# Fitting a minibinder to MraZ

An arginine sits in a loop of MraZ, a transcriptional regulator from Eubacteriales, bringing a positive charge to a site otherwise rich in leucines. Our binder is an 82-residue helical protein that meets this site with three helices.

The target sequence: MLGGEYRHTLDPKNRIFTPAKLRDELGSTFCVAKSLRDKCLKVFSLAGWEAYLAPLREQNRKLQDQVFRILNSTSAQVTPDAQGRILLTQELVDYAEIEKNAVVVGCGDYAEIWSEENYEKMKSETDMADILRQLEELGL

The starting binder: SEEEEEEREAVRFFKKILREAKEASKNKDVDALMRKIIETAEYMENSKNPLIQQMRNYVMDELLRMLLKVAREQQEEEKEAQ

The predicted pose of the binder on its target:
Amino acid sequence: MLGGEYRHTLDPKNRIFTPAKLRDELGSTFCVAKSLRDKCLKVFSLAGWEAYLAPLREQNRKLQDQVFRILNSTSAQVTPDAQGRILLTQELVDYAEIEKNAVVVGCGDYAEIWSEENYEKMKSETDMADILRQLEELGL
Amino acid sequence: SEEEEEEREAVRFFKKILREAKEASKNKDVDALMRKIIETAEYMENSKNPLIQQMRNYVMDELLRMLLKVAREQQEEEKEAQ
């Protein structure tokens, strides 16, 4: 089970340290994907990624393929280097808005990587409430 | 303004998507939920309007949550019916 909160920096080559305790659970190669709702990244073991998507594998094959393509286009497989750092694509870094300071947090079945700024904002308020308010102001 | 009109159009689109998804969820129509994900993913994908992108992301997440919930429930019902 993935847990803990760890503060690290993204280096100029888009590498970030992954804590050893998380790497023990994630395995030697694991998946980093865009979070759909939050401006952060989700980190799954390969088995965890398969389990996350498992309900979709029993569905209409044509639609399933399109949905998987959409979901997989937001992900990348990574392998930590000898020092435990993973290389993030520029697309993932830009999506999560990480400039330098990042927070890696275990969330049970997966981990998350946040910019420090967005993490602190998330802890102090909810973006969902803001989106819902904006929808209501526009006449729902 | 053009931006405000675009935002109103997007709100109408996303509200329709969520309404149809709730109906599909009640009917346990997994195919319909998957189609809504595809429609939402294609809608204004390249828009530079940050509000539209936030709404799109929110709706995508809600759709995925509905889809996975209904798909899991359908599998459990099929197992119990066996």

The structures and changes in binding here all come from computation, and none has been measured. Each variant makes a few swaps in the binder and is compared with the parent sequence, the best design so far.

## 1. V11->I and D31->L

What happens to binding in this variant? It likely drops sharply. In the parent sequence, V11 on the first helix rests against the target's L135, L138 and L140, and D31 on the second meets target L63. Both swaps add hydrophobic bulk, which might seem to suit leucines, yet no reliable complex emerges to show what goes amiss.

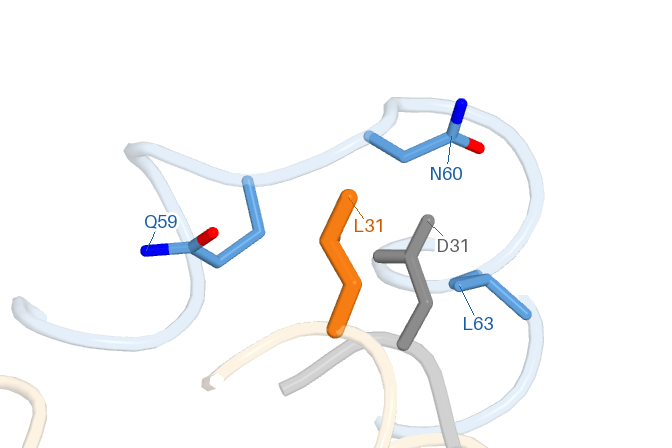
D31->L near target Q59, N60 and L63, with the old side chain gray, the new one orange and target residues blue. The close-ups each come from a single predicted structure, whose polar contacts are dashed; some don't hold up in repeat predictions, and the text doesn't count them.

## 2. M34->R and Q74->E

Should we expect these swaps to leave binding intact? No, the prediction is much worse, with no dependable pose. Binder M34 lies against target Q59, L63 and V67, a largely greasy patch where arginine's charge is probably costly. Binder Q74 only grazes target Q59, though its swap may contribute too.

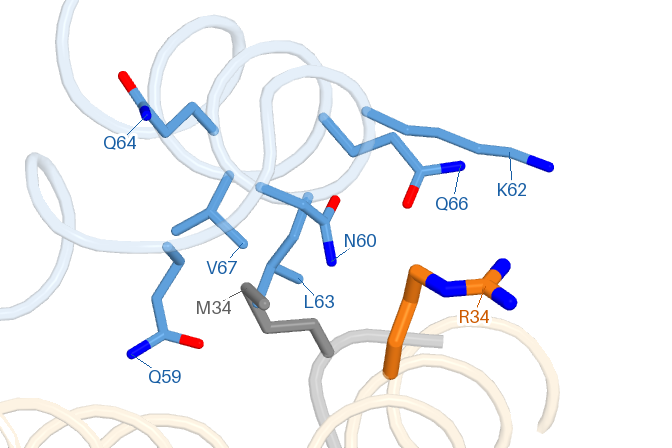
M34->R amid target Q59, L63, Q64 and V67.

## 3. M55->A, L67->R and A71->T

Is this set enhancing, neutral or detrimental? Strongly detrimental, by prediction. On the binder's third helix, L67 covers target L56 and A71 meets target P55, while M55 brushes target L135. The variant cannot be placed with confidence, but putting charge and polarity against leucine and proline is a plausible cause.

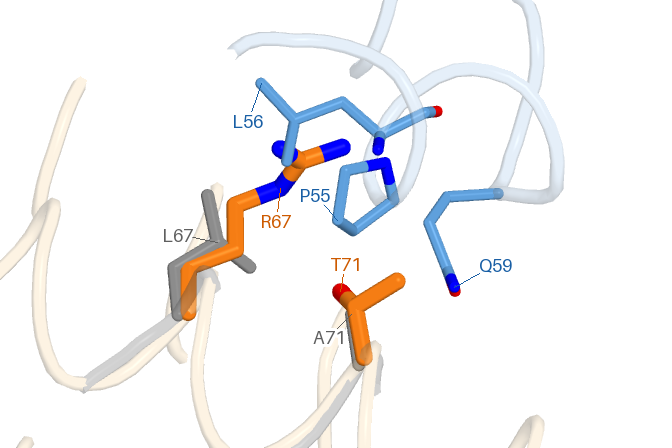
L67->R and A71->T laid onto the earlier design's pose, beside target P55, L56 and Q59.

## 4. N57->G and R65->Q

Which way does affinity move with this pair? It is predicted to rise a long way. Binder R65 sits against the target's loop arginine, R37, positive beside positive. Neutral Q65 removes that repulsion and lightly touches target Y52 instead. Binder position 57 skims target L36 and R37 both before and after. Charge relief is the likeliest explanation, although the swaps are not tested apart. Both enter the parent sequence.

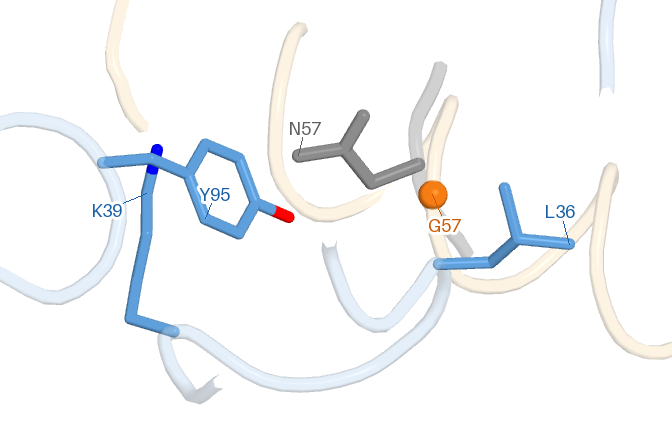
N57->G near target L36, K39 and Y95.

## 5. V30->T, L67->W and R72->I

What do these swaps do to the interaction? They are expected to loosen it greatly, and no trustworthy pose remains. In the parent sequence, V30 contacts target Q59, L67 contacts target L56, and R72 grazes target P55. Tryptophan keeps position 67 hydrophobic but may be too large for the space.

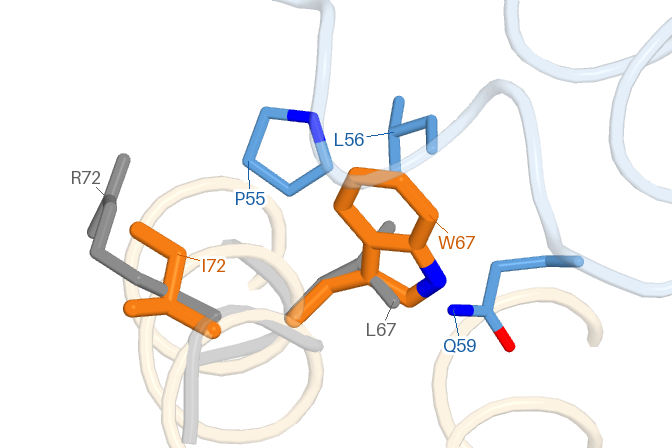
L67->W and R72->I laid onto the earlier design's pose, beside target P55, L56 and Q59.

## 6. R35->E, Q54->L and L64->R

Does this trio improve binding? No, predicted binding is far worse. Binder R35 leans on target L63, Q54 on target M128, and L64 nestles against target Y52 and L71. Without a credible complex we can only infer, but forcing arginine into that last hydrophobic spot looks the most disruptive.

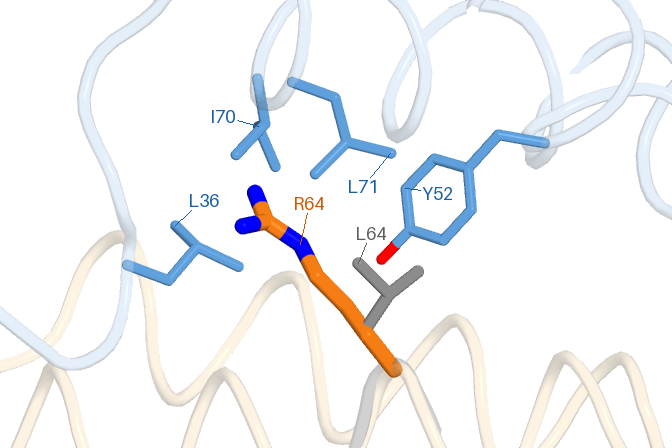
L64->R among target L36, Y52, I70 and L71.

## 7. Y58->F, E62->N and Q74->E

What happens to binding here? It likely falls steeply, and the model cannot settle on a pose. In the parent sequence, E62 forms a salt bridge with target R37, which neutral asparagine cannot keep. Binder Y58, lying against target R37, A129 and L132, loses its hydroxyl, and the peripheral Q74 gains a charge. The lost bridge is a reasonable suspect.

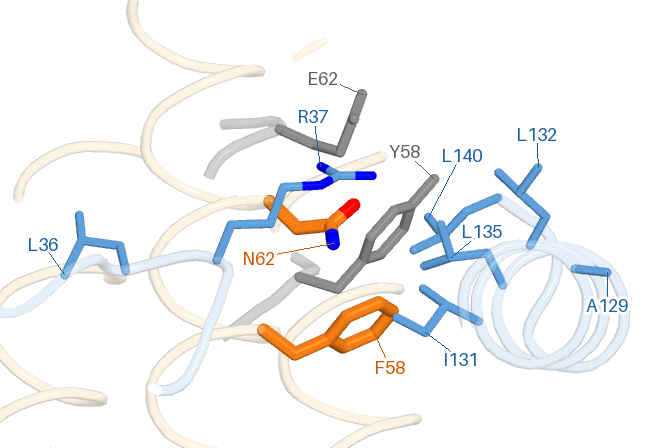
Y58->F and E62->N near target R37, A129 and L132.

## 8. Y58->E, E62->N and L64->I

Should we expect binding to hold or change? It is predicted to change, much for the worse. Binder N62 makes no lasting contact, and E58 merely brushes target L36, giving up the tyrosine's contacts without replacing the bridge to target R37. Binder I64 keeps target L71 but trades Y52 for L36. The pose shifts, and contacts with target M128, L135 and L140 disappear, suggesting that these positions help seat the whole binder.

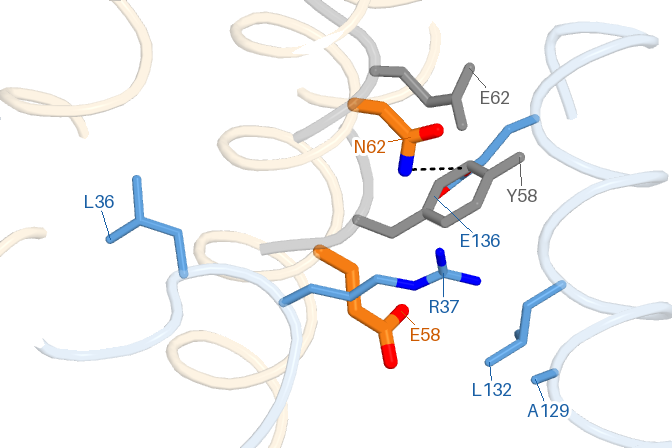
Y58->E and E62->N near target L36, R37, A129 and L132.

## 9. R35->E, I37->F and Q74->H

How should we classify this variant's effect on affinity? As enhancing, according to the model. Binder I37 hardly reaches target V67 and I70, whereas the larger F37 lies against both and extends to L36 and L71. Binder E35 keeps its contact with target L63, and H74 has no stable partner. Filling hydrophobic space with a ring probably explains the gain, and all three swaps are carried forward.

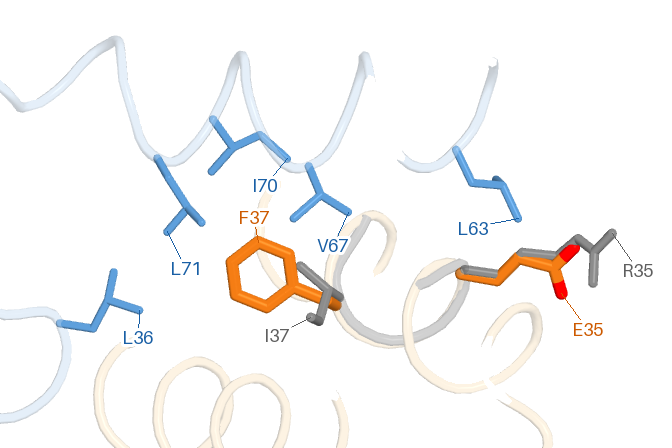
I37->F and R35->E with target L36, L63, V67, I70 and L71.

## 10. E35->R, F37->M and Y58->F

In which direction does affinity go? Downward, the prediction says. Binder M37 holds target V67 and L71 but lets go of L36 and I70, consistent with the ring's breadth mattering. Binder F58 retains target R37 and L132, exchanging A129 for I131 and L135, while R35 still meets target L63. Neighboring contacts with target M128 and L132 are also lost, so the cost may be shared.

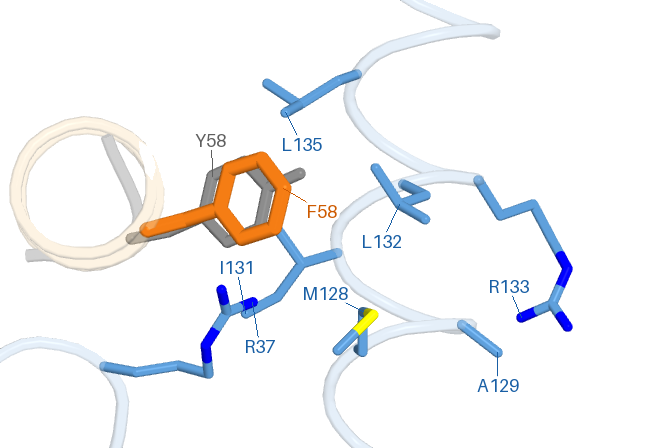
Y58->F near target R37, A129, I131, L132 and L135.

## 11. R8->M, Q54->R and E78->K

What does this combination do to the interaction? Nothing notable; it is predicted to hold. Binder R54 leaves target M128 for I131 and a salt bridge with D127, and K78, previously unengaged, bridges to target E58. Position 8 has no lasting contact either way. Exposed charge pairs compete with water, which may be why they add so little. The parent sequence stays.

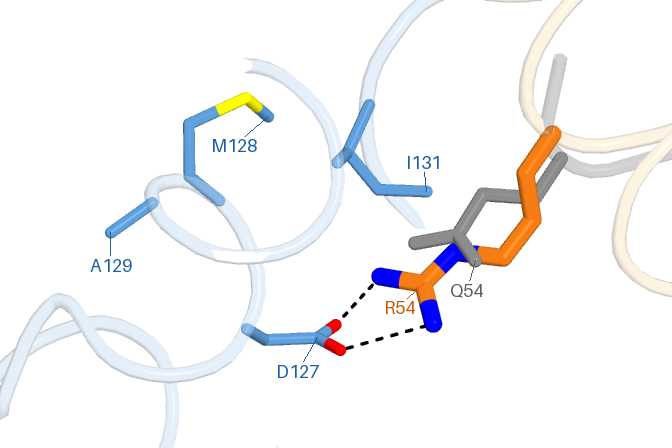
Q54->R near target D127, M128 and I131.

## 12. R8->M and Q54->R

Does this pair alone improve binding? No, it is roughly neutral in the model. Binder M8 again finds no partner, and R54 touches target I131, this time without the bridge to D127. Leaving out E78->K makes little apparent difference, and neither remaining swap is adopted.

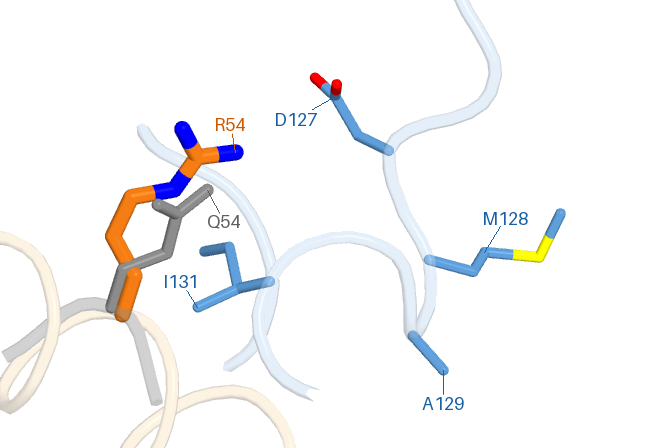
Q54->R beside target D127, M128, A129 and I131.

## 13. A41->K, D61->E and A71->P

What becomes of binding in this variant? It likely goes down. Binder D61 forms a salt bridge with target R37; the longer E61 still touches that arginine but loses the bridge. Binder P71 only skims target P55 and Q59, and proline may distort the helix. Binder K41 keeps the alanine's contact with target I70. The pose also shifts, making the cause hard to isolate.

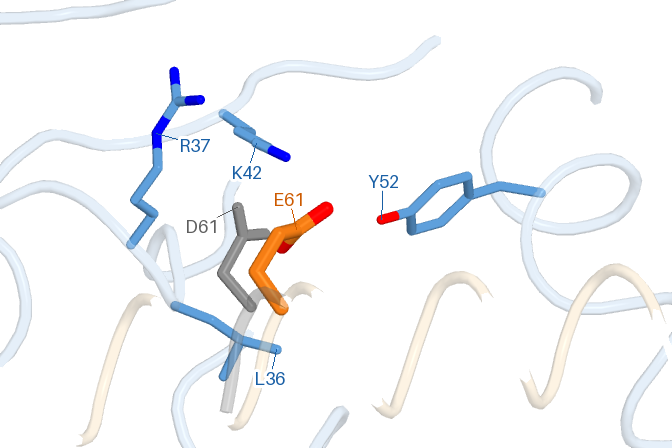
D61->E near target L36, R37 and Y52.

## 14. I38->S, Q54->N and Q65->R

Should we expect these swaps to preserve binding or alter it? Alter it, for the worse, by prediction. Binder I38 covers target L63, Q66 and V67, while the small, polar serine scarcely reaches the surface. The shortened N54 loses target M128. Restored R65 has no persistent contact, so the earlier repulsion is not seen directly here, and lost packing seems the simpler explanation.

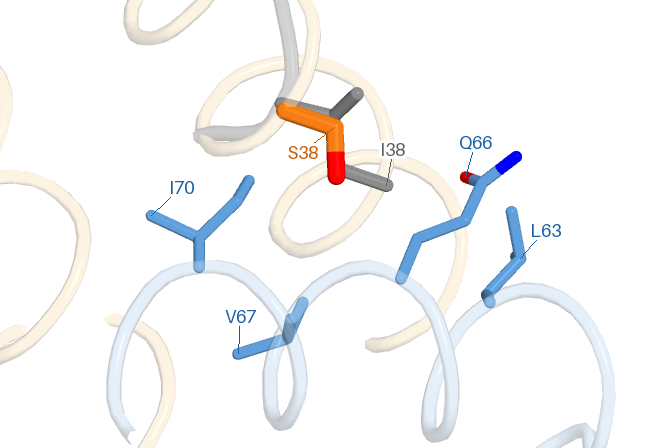
I38->S facing target L63, Q66, V67 and I70.

## 15. R8->M, K22->R and V30->A

Is the effect enhancing, neutral or detrimental? The computed effect is enhancing. Binder M8 now settles against G139 and L140 at the target's tail. Meanwhile R22 gives up the lysine's salt bridge to target E136, and A30 only grazes target Q59. The new hydrophobic contact may help, but M8 makes no such contact in variants 11 and 12, so it cannot take sole credit. All three swaps join the parent sequence.

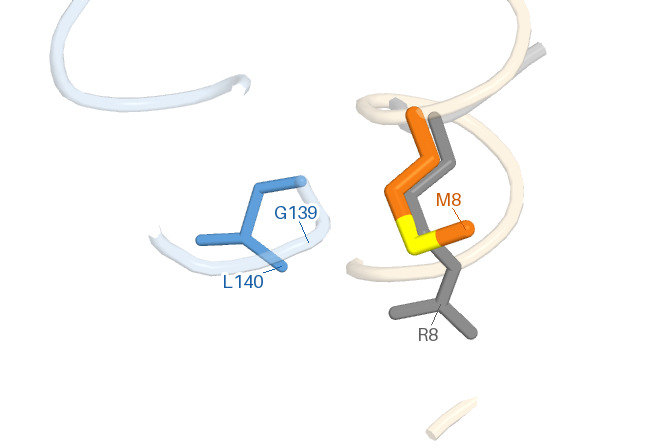
R8->M beside target G139 and L140.

## 16. M8->I, I38->V and E62->F

Which way does affinity move now? Far downward, in the prediction. Binder F62 forfeits the salt bridge with target R37, and I8 loses the target's tail. Binder V38 keeps target Q66, V67 and I70, though nearby F37 slips off target L71 and A41 off target I70. Every variant that replaces E62 fares much worse, which points to that bridge, albeit always alongside other swaps.

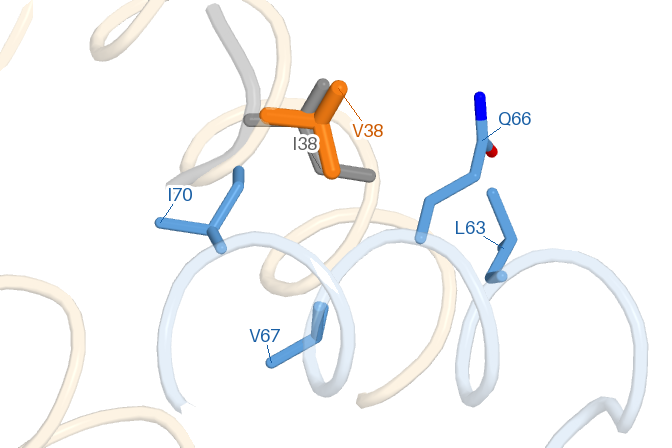
I38->V facing target L63, Q66, V67 and I70.

## 17. L51->M, Q54->V and L67->G

What do these swaps do to the interaction? They are expected to loosen it. Binder M51 loses target L135, V54 loses target M128, and G67, with no side chain, is left nearly out of reach of target L56. Each gives up packing, and glycine may also weaken the helix. The parent sequence is retained.

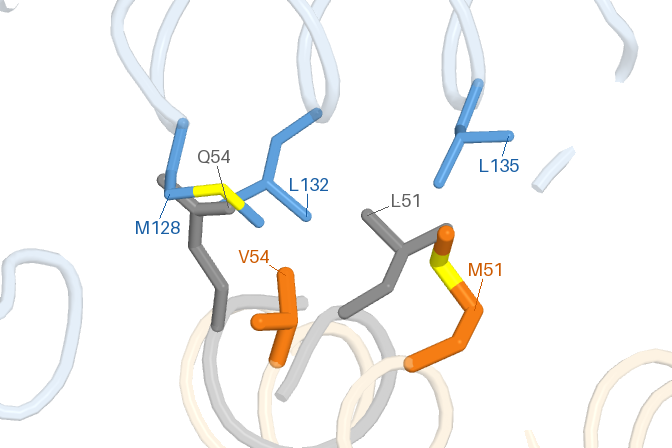
L51->M and Q54->V near target M128, L132 and L135.

## What MraZ asks of a binder

The best design is variant 15, predicted to bind far better than the start and with a confidently modelled interface. It carries R8->M, K22->R, V30->A, R35->E, I37->F, N57->G, R65->Q and Q74->H.

Its sequence: SEEEEEEMEAVRFFKKILREAREASKNKDADALMEKFIETAEYMENSKNPLIQQMRGYVMDELLQMLLKVAREHQEEEKEAQ

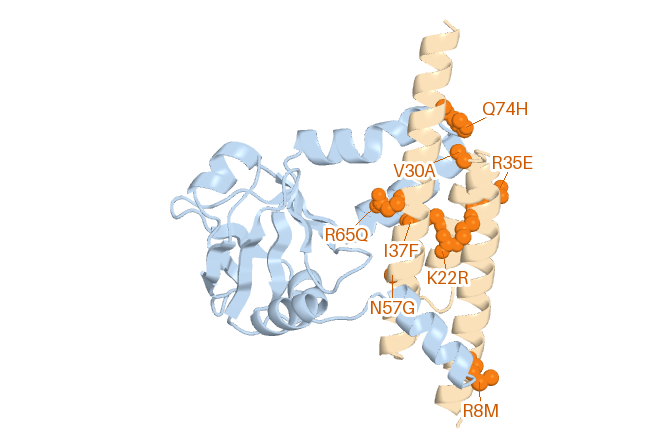
The final complex, with the target pale blue, the binder pale orange and side chains that differ from the start as orange spheres.

Because swaps come in groups, lessons about single positions are inferences. Around target R37, the predictions favor acidic partners, the binder's D61 and E62, with neutral Q65 hydrogen bonding to target Y52. The binder's Y58 spans from that arginine to target M128, A129 and L132.

Elsewhere they favor well-fitted hydrophobic side chains. Binder M34, F37 and I38 cover the target's L63, V67, I70 and L71, with a broad ring preferred at 37. Binder L64, L67 and L68 cover target Y52, L56 and L71, and small A71 fits against target P55. Toward the target's tail, binder V11 and L51 meet L135, and M8 reaches L140.

The predictions argue against a positive charge beside target R37, against replacing the binder's acids at 61 and 62, and against arginine at binder positions 34, 64 or 67. They also discourage cutting positions 38 and 67 down to tiny residues or crowding 67 with tryptophan. Extra salt bridges at the rim bring no clear predicted gain.